The target is a PadR family transcriptional regulator from Microbacteriaceae, possibly one domain of it: MDYDLVMKSDSSSSDWSRAAMLLLLLHHLSRAPNHGYGLMDLLRAQGFDVKGATVYPQLSKLQGEGLIRSEWHAPESGPARKVMTITPAGEARLSELLQHWASFQDRLDAALGRNITEGEAR

The starting binder is a nanobody, numbered sequentially along its chain: QVQLVESGGGLVRTGGSLRLSCAASGSIVNEYAMKWYRQAPGLQREWIATIRNEEPPLYASSVEGRFTGSRENEETVYLYLNNLEPEDTAVYYCEVNVDGKGVTYWGQGTQVTVSS

Predicted structure:
Amino acid sequence: MDYDLVMKSDSSSSDWSRAAMLLLLLHHLSRAPNHGYGLMDLLRAQGFDVKGATVYPQLSKLQGEGLIRSEWHAPESGPARKVMTITPAGEARLSELLQHWASFQDRLDAALGRNITEGEAR
Amino acid sequence: QVQLVESGGGLVRTGGSLRLSCAASGSIVNEYAMKWYRQAPGLQREWIATIRNEEPPLYASSVEGRFTGSRENEETVYLYLNNLEPEDTAVYYCEVNVDGKGVTYWGQGTQVTVSS
Repeated sequence: MDYDLVMKSDSSSSDWSRAAMLLLLLHHLSRAPNHGYGLMDLLRAQGFDVKGATVYPQLSKLQGEGLIRSEWHAPESGPARKVMTITPAGEARLSELLQHWASFQDRLDAALGRNITEGEAR
Repeated sequence: QVQLVESGGGLVRTGGSLRLSCAASGSIVNEYAMKWYRQAPGLQREWIATIRNEEPPLYASSVEGRFTGSRENEETVYLYLNNLEPEDTAVYYCEVNVDGKGVTYWGQGTQVTVSS
């Protein structure tokens, strides 16, 4: 993920949310299966301003890449819901994304002259 | 908050078996996904298993069929390591991500060494 491309967007919370979307969706599905509205509720509770028009294409992409799978669940009342769950490939990808993100943060801090307490502040 | 302690590591021969334990404070084992990772010297930490409530466990392809994860009770998960190979030599960690705050807890790890 290219952090500079994300930062070049106008300063709005939606740009930051979009950049983190893939990571956040995999993270939440790693914790438990969920459906689209449930995932949006979780993201909003964490302060991310997300919309279905942004979230559902990303879920579709993840499914097409084999990182999540979906299954229709029909409750006793109301319409069937598409429940998604992370796959082993999705778990591996999430682990890699988290490590990549940490490395990117270090590089950005160094470039901005904010590499102040590596190993000391922690 | 949450404290995680891994144990059960040791030295075994190729083809041997071990049982790793992860003890977690409180009753969080029944509420949250518990994950196992490992890190060999000089390598990145590798996800190996996810143990979830009411869902089948998930395993990395590198260990599927050889490792089995299970919950013992409200405080403990196990990882059974069978048919161990020298490539399984690593420090093994358990991890939990606690609800709502995005806080991840790790134990200190337990060393597994597999000799030829």

The site centres on two target helices, one bearing His27, Ser30 and Arg31, the other Pro88, Glu91, Ala92 and Gln99. Nearby lie the target's Pro33 in a loop, Ile86 in a strand and Gln46 in another helix. The nanobody meets this surface with its CDR loops and its framework. Every structure and binding outcome here is computed, not measured.

## Mutant 1

Problem: The binder's Arg52, in CDR2, hydrogen-bonds to target Thr85. Does Arg52→Phe weaken predicted binding?

Solution: Yes, severely, so the starting design remains the current lead. The mutant cannot be placed reliably on the target. Phenylalanine cannot make that hydrogen bond, which may matter in this setting.

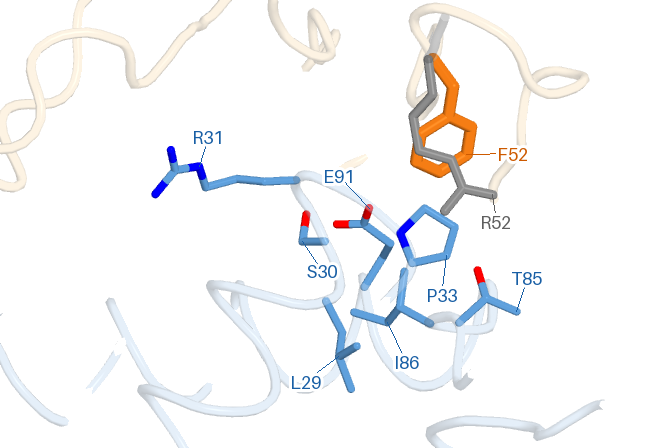
Arg52→Phe overlaid on the earlier pose near target Arg31 and Thr85, with the old side chain gray, the new one orange and target residues blue. Here and below, any dashes link polar atoms that lie close in one sampled model; the text goes by what most predictions agree on, which may be fewer bonds.

## Mutant 2

Problem: Leu58, in the binder's CDR2, rests against target Ile86 and Pro88. Does Leu58→Pro compromise predicted binding relative to the current lead?

Solution: Yes, badly. No dependable binding mode emerges. Proline has less reach and constrains the backbone, and either could spoil this hydrophobic contact.

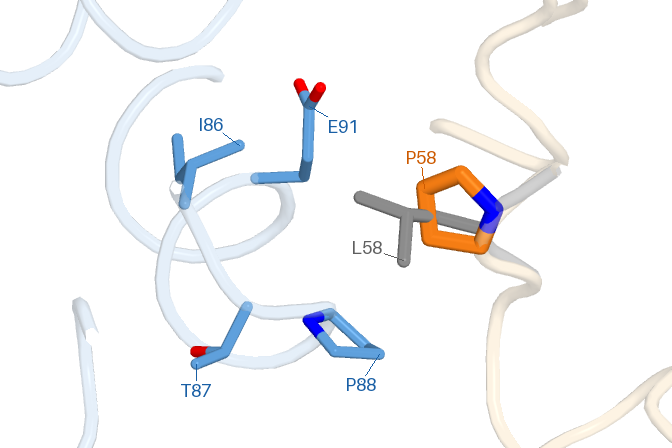
Leu58→Pro overlaid on the earlier pose, beside target Ile86 and Pro88.

## Mutant 3

Problem: Is Leu58→Val, at that same contact with target Ile86 and Pro88, harmful or helpful?

Solution: Harmful, the prediction says, though less so than proline. The pose is again uncertain. Valine is hydrophobic but shorter, which suggests that leucine's length matters.

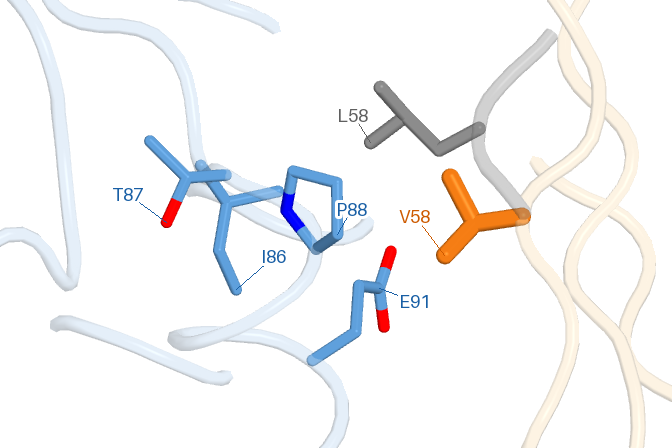
Leu58→Val beside target Ile86 and Pro88.

## Mutant 4

Problem: The binder's Tyr32, in CDR1, has no lasting contact with the target. Would you keep the Tyr32→Asn mutant or drop it?

Solution: Keep it; predicted binding improves, and this becomes the current lead. Asparagine makes no lasting contact either, so the contacts do not explain the gain.

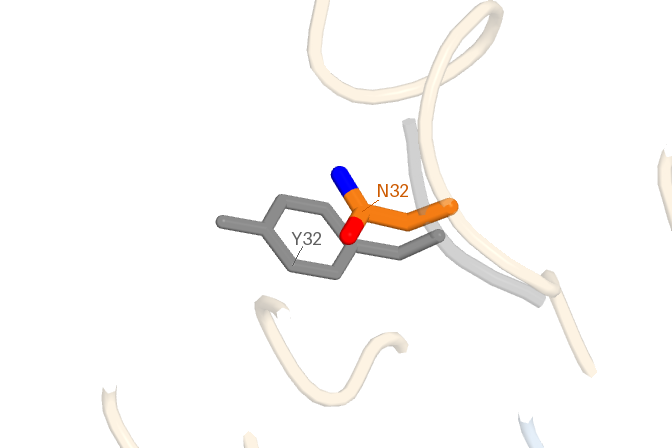
Tyr32→Asn, with no target residue close enough to draw.

## Mutant 5

Problem: In the current lead, which now carries Asn32, binder Arg52 still hydrogen-bonds to target Thr85. What does Arg52→Phe do to binding here?

Solution: It greatly weakens predicted binding and leaves the pose unresolved. Asn32 alone apparently cannot make up for losing the arginine.

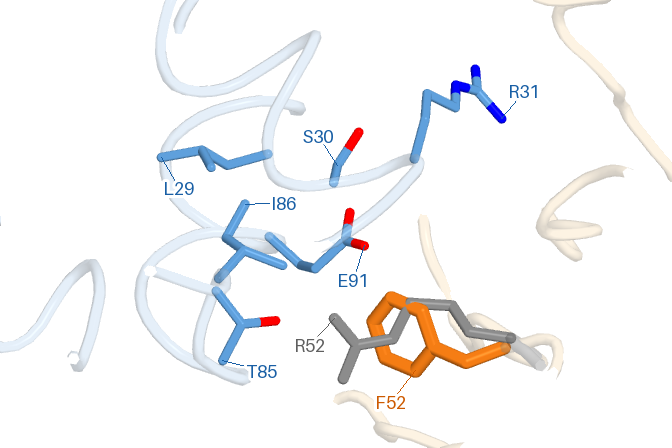
Arg52→Phe overlaid on the earlier pose, near target Arg31 and Thr85.

## Mutant 6

Problem: Glu95, in the binder's CDR3, forms a salt bridge with target Arg31. Does Glu95→Phe favour binding or disfavour it?

Solution: The prediction strongly disfavours it, and no trustworthy complex appears. A neutral ring probably deprives the target's arginine of a useful countercharge.

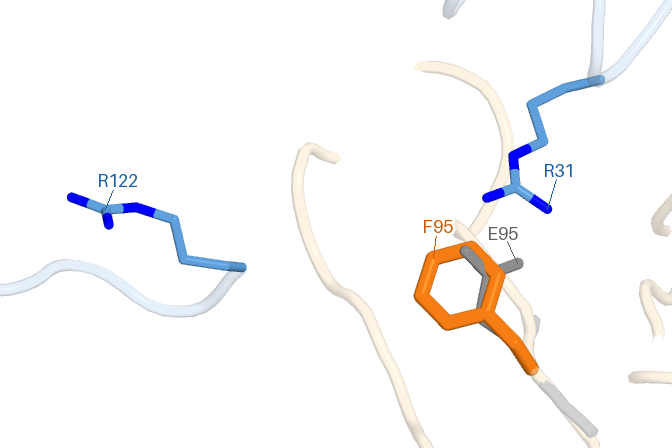
Glu95→Phe overlaid on the earlier pose, with target Arg31 and Arg122.

## Mutant 7

Problem: The binder's Thr50, in CDR2, touches and hydrogen-bonds to target Glu91, while its Glu95 pairs with target Arg31. Do Thr50→His and Glu95→Tyr together weaken binding?

Solution: Yes, the predicted loss is large, and the placement is unreliable. Losing the acid again is a plausible cause, but histidine could also crowd target Glu91. The two effects cannot be separated.

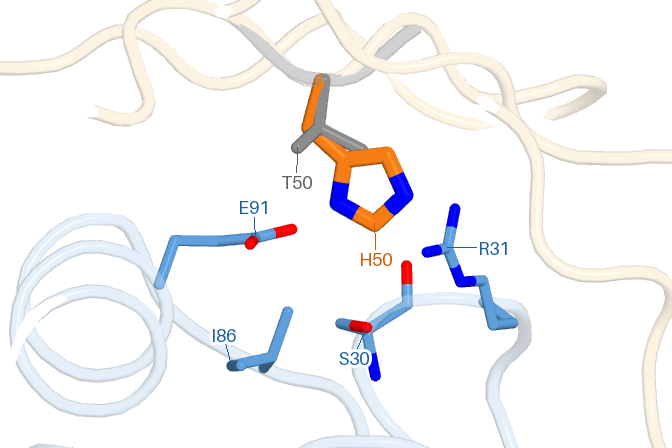
Thr50→His overlaid on the earlier pose, near target Ser30, Arg31 and Glu91.

## Mutant 8

Problem: Asn97, in the binder's CDR3, lies against target His27 and Arg31. Does Asn97→Tyr compromise binding relative to the current lead?

Solution: No, it is a predicted improvement, and Tyr97 joins Asn32 in the current lead. Tyrosine keeps both contacts and adds a hydrogen bond to target Gln46. Its ring likely offers the histidine and arginine a broad surface while its hydroxyl reaches farther out.

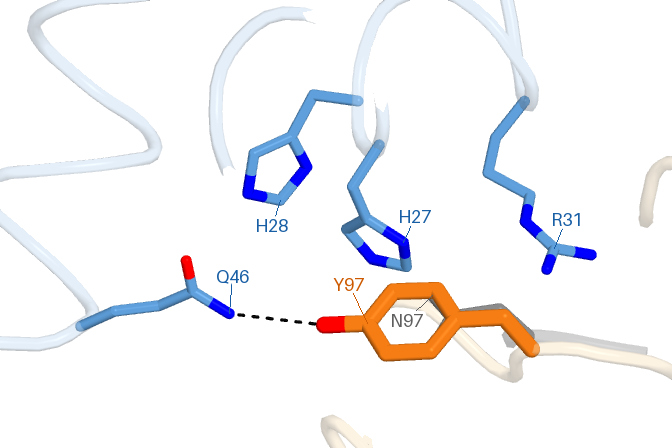
Asn97→Tyr among target His27, Arg31 and Gln46.

## Mutant 9

Problem: The binder's Asn53, in CDR2, does not consistently touch the target. Is Asn53→Lys harmful or helpful?

Solution: Neither, apparently; predicted binding is about level, so Asn53 stays. Lysine also finds no regular partner, which may be why the added charge matters little.

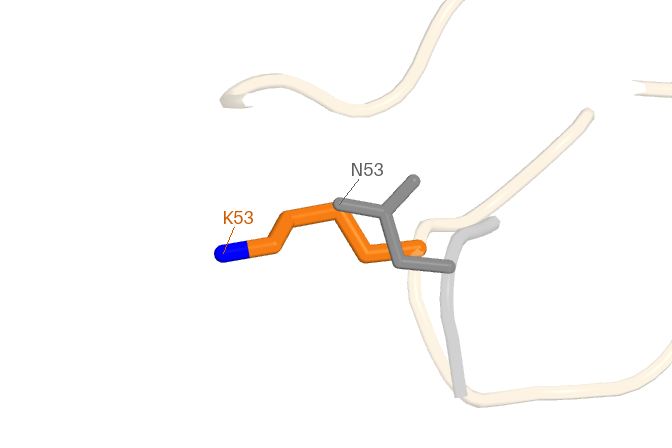
Asn53→Lys, with no target residue close enough to draw.

## Mutant 10

Problem: Binder Tyr97 sits against target His27 and Arg31 and hydrogen-bonds to target Gln46. Would you keep the Tyr97→Ser mutant or drop it?

Solution: Drop it; predicted binding suffers heavily, and the pose becomes doubtful. Serine retains a hydroxyl but is probably too short to span those residues.

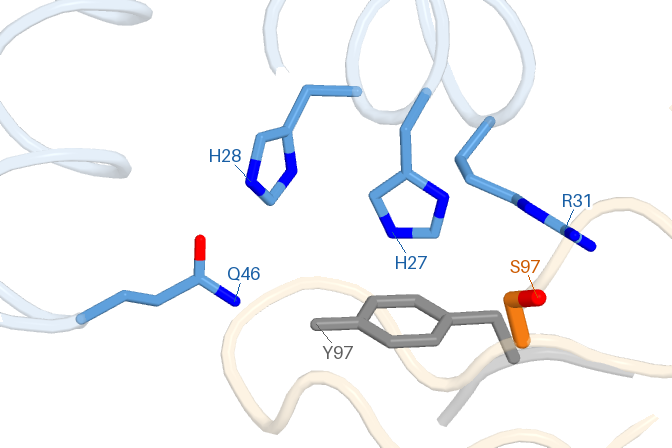
Tyr97→Ser overlaid on the earlier pose, near target His27, Arg31 and Gln46.

## Mutant 11

Problem: Tyr59, in the binder's CDR2, only grazes target Pro88. What does Tyr59→Met do to binding?

Solution: It weakens predicted binding, so Tyr59 stays. Methionine brushes the same proline, leaving the loss unexplained by contacts. The ring may help support the nanobody's own structure.

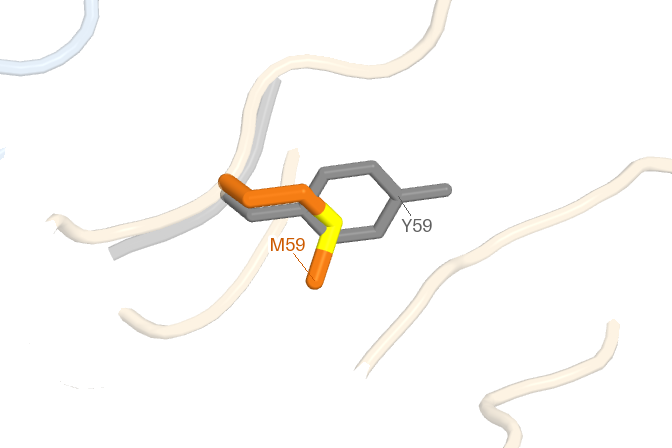
Tyr59→Met, with no target residue close enough to draw.

## Mutant 12

Problem: At that same glancing contact with target Pro88, does Tyr59→Lys favour binding or disfavour it?

Solution: It disfavours predicted binding, far more than methionine does, and no clear pose forms. If the ring is structural, a flexible charged chain could be an even poorer substitute.

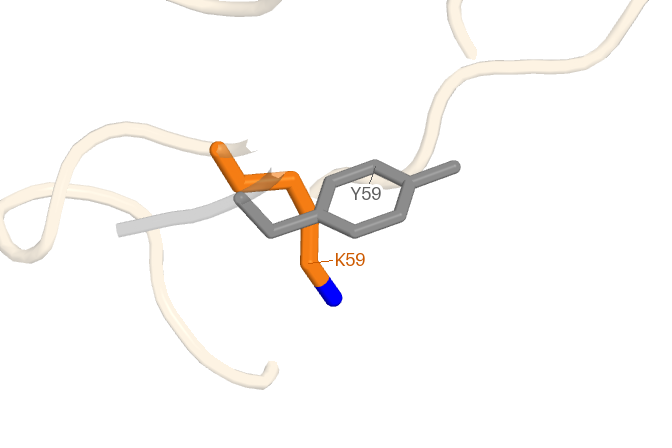
Tyr59→Lys, with no target residue close enough to draw.

## Mutant 13

Problem: Binder Thr50 hydrogen-bonds to target Glu91, and binder Tyr97 meets target His27, Arg31 and Gln46. Do Thr50→Tyr and Tyr97→Ile together weaken binding?

Solution: Yes, predicted binding falls sharply, with no convincing placement. Tyrosine may be too bulky at 50, and isoleucine cannot hydrogen-bond through its side chain, but neither edit can be blamed alone.

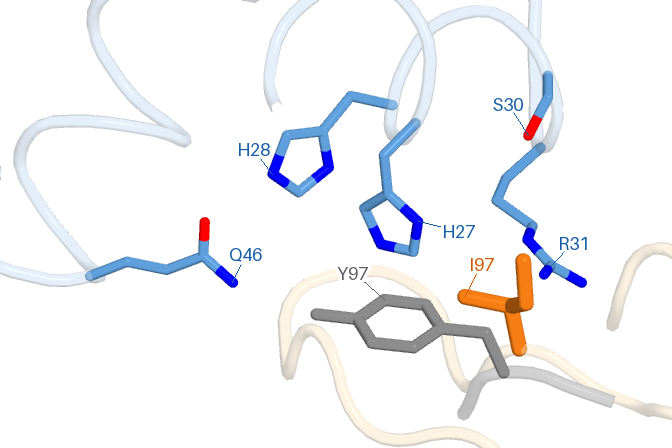
Tyr97→Ile overlaid on the earlier pose, near target His27, Arg31 and Gln46.

## Mutant 14

Problem: Binder Tyr97 links to target Gln46 and lies beside target His27 and the positively charged Arg31. Does Tyr97→Asp compromise binding relative to the current lead?

Solution: Yes, it is predicted to be much weaker. Aspartate hydrogen-bonds to target His27 and forms a salt bridge with Arg31, but the Gln46 bond goes. Binder Ala33 and Lys35 also lose contact with that arginine. The new charge pair seems a poor trade for the ring's surface and reach.

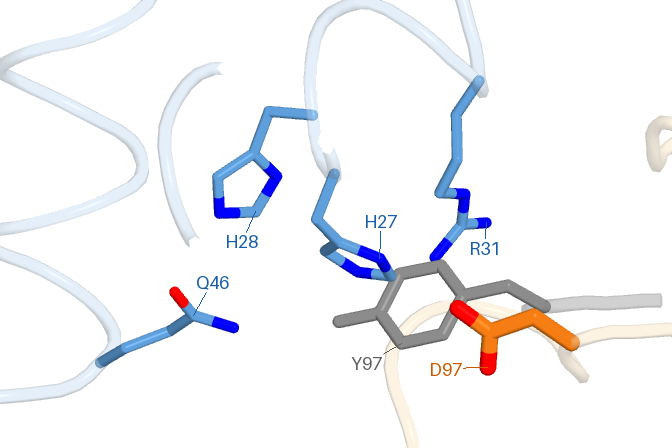
Tyr97→Asp among target His27, Arg31 and Gln46.

## Mutant 15

Problem: Is Tyr97→Leu, replacing the ring that meets target His27, Arg31 and Gln46, harmful or helpful?

Solution: Very harmful, by prediction. Leucine still touches target His27 and Arg31 but makes no bond to Gln46. Binder Lys35 also parts from target Arg31, and binder Gln44 from target Gln99. Hydrophobic bulk alone appears insufficient, so Tyr97 stays.

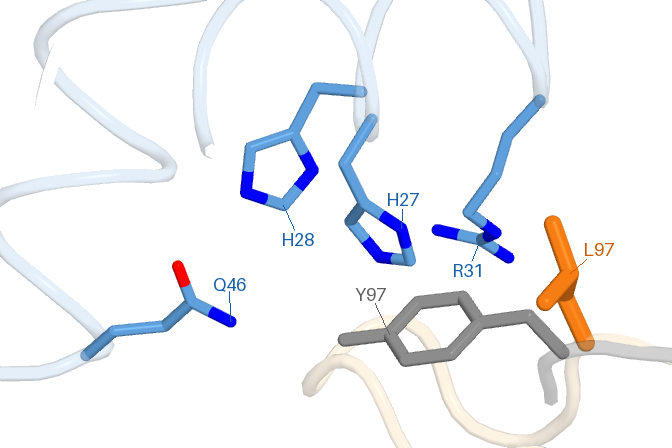
Tyr97→Leu among target His27, Arg31 and Gln46.

## Mutant 16

Problem: Val96, in the binder's CDR3, makes only faint contact with target Arg31. Would you keep the Val96→Glu mutant or drop it?

Solution: Drop it; predicted binding suffers. Glutamate just skims the arginine, forming no salt bridge, and binder Lys35 stops resting against that residue. The acid may be badly oriented for pairing and unsettle its neighbours instead.

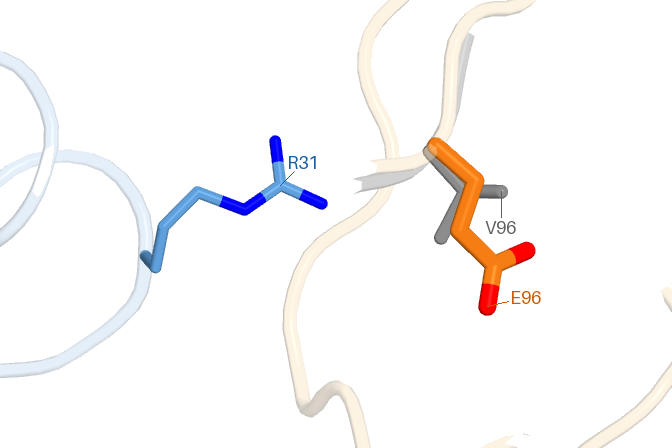
Val96→Glu beside target Arg31.

## Mutant 17

Problem: The binder's Val29, in CDR1, has no persistent target contact, and its Arg52 hydrogen-bonds to target Thr85. What do Val29→Ser and Arg52→Phe together do to binding?

Solution: They strengthen predicted binding, and both enter the current lead. Ser29 has no persistent contact either, and Phe52 only brushes target Ser30 and Arg31. Binder Asn32, however, gains a hydrogen bond to the backbone of target Arg31, perhaps because the loops settle differently.

Arg52→Phe alone fares very badly in mutants 1 and 5, but those lack both Ser29 and Tyr97. Its effect therefore seems to depend on context, and neither of the two edits can claim the gain alone.

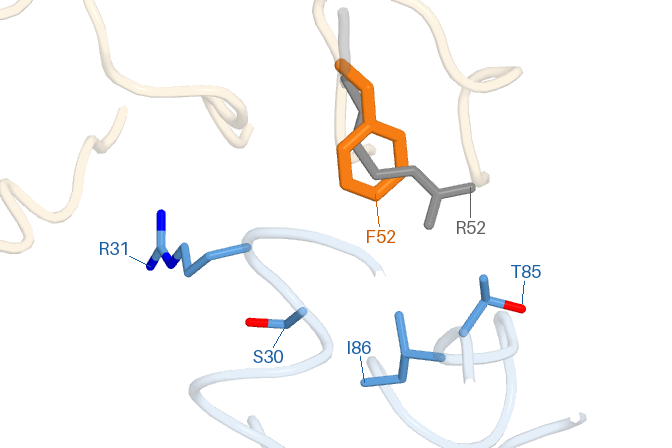
Arg52→Phe near target Ser30, Arg31 and Thr85.

## What the target wants

The best design overall carries Val29→Ser, Tyr32→Asn, Arg52→Phe and Asn97→Tyr. Its modelled interface is confident, and its predicted binding is far better than the starting design's.

Its sequence is: QVQLVESGGGLVRTGGSLRLSCAASGSISNENAMKWYRQAPGLQREWIATIFNEEPPLYASSVEGRFTGSRENEETVYLYLNNLEPEDTAVYYCEVYVDGKGVTYWGQGTQVTVSS

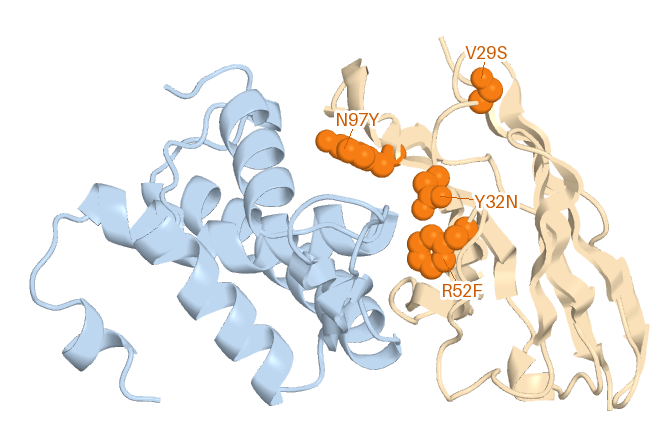
The final complex, with the target pale blue, the binder pale orange and side chains that differ from the start as orange spheres.

The predictions favour a binder that surrounds target Arg31, with an acid at binder position 95 for the salt bridge and tyrosine at 97, which also meets target His27 and reaches Gln46. Binder Ala33 lies against the same arginine, and Asn32 bonds to its backbone. Target Glu91 takes a hydrogen bond from the small, polar Thr50 of the binder, while the target's Ile86 and Pro88 suit a full-length leucine at 58.

Other contacts are present in both the starting and final designs but go untested. Binder Lys35 engages target Ser30 and Glu91, binder Trp47 covers target Pro88, Glu91 and Ala92, binder Glu55 touches target Pro33, and binder Gln44 and Arg45 meet target Gln99.

The predictions argue against shortening binder Leu58, replacing Tyr59 with a flexible chain, trading Glu95 for a ring, or putting small or aliphatic residues in place of Tyr97. Extra acids at 96 or 97 fare poorly despite the nearby arginine. Rings at 50 are suspect, though tested only alongside other edits, and Phe52 is favoured only in the design that also has Ser29, Asn32 and Tyr97.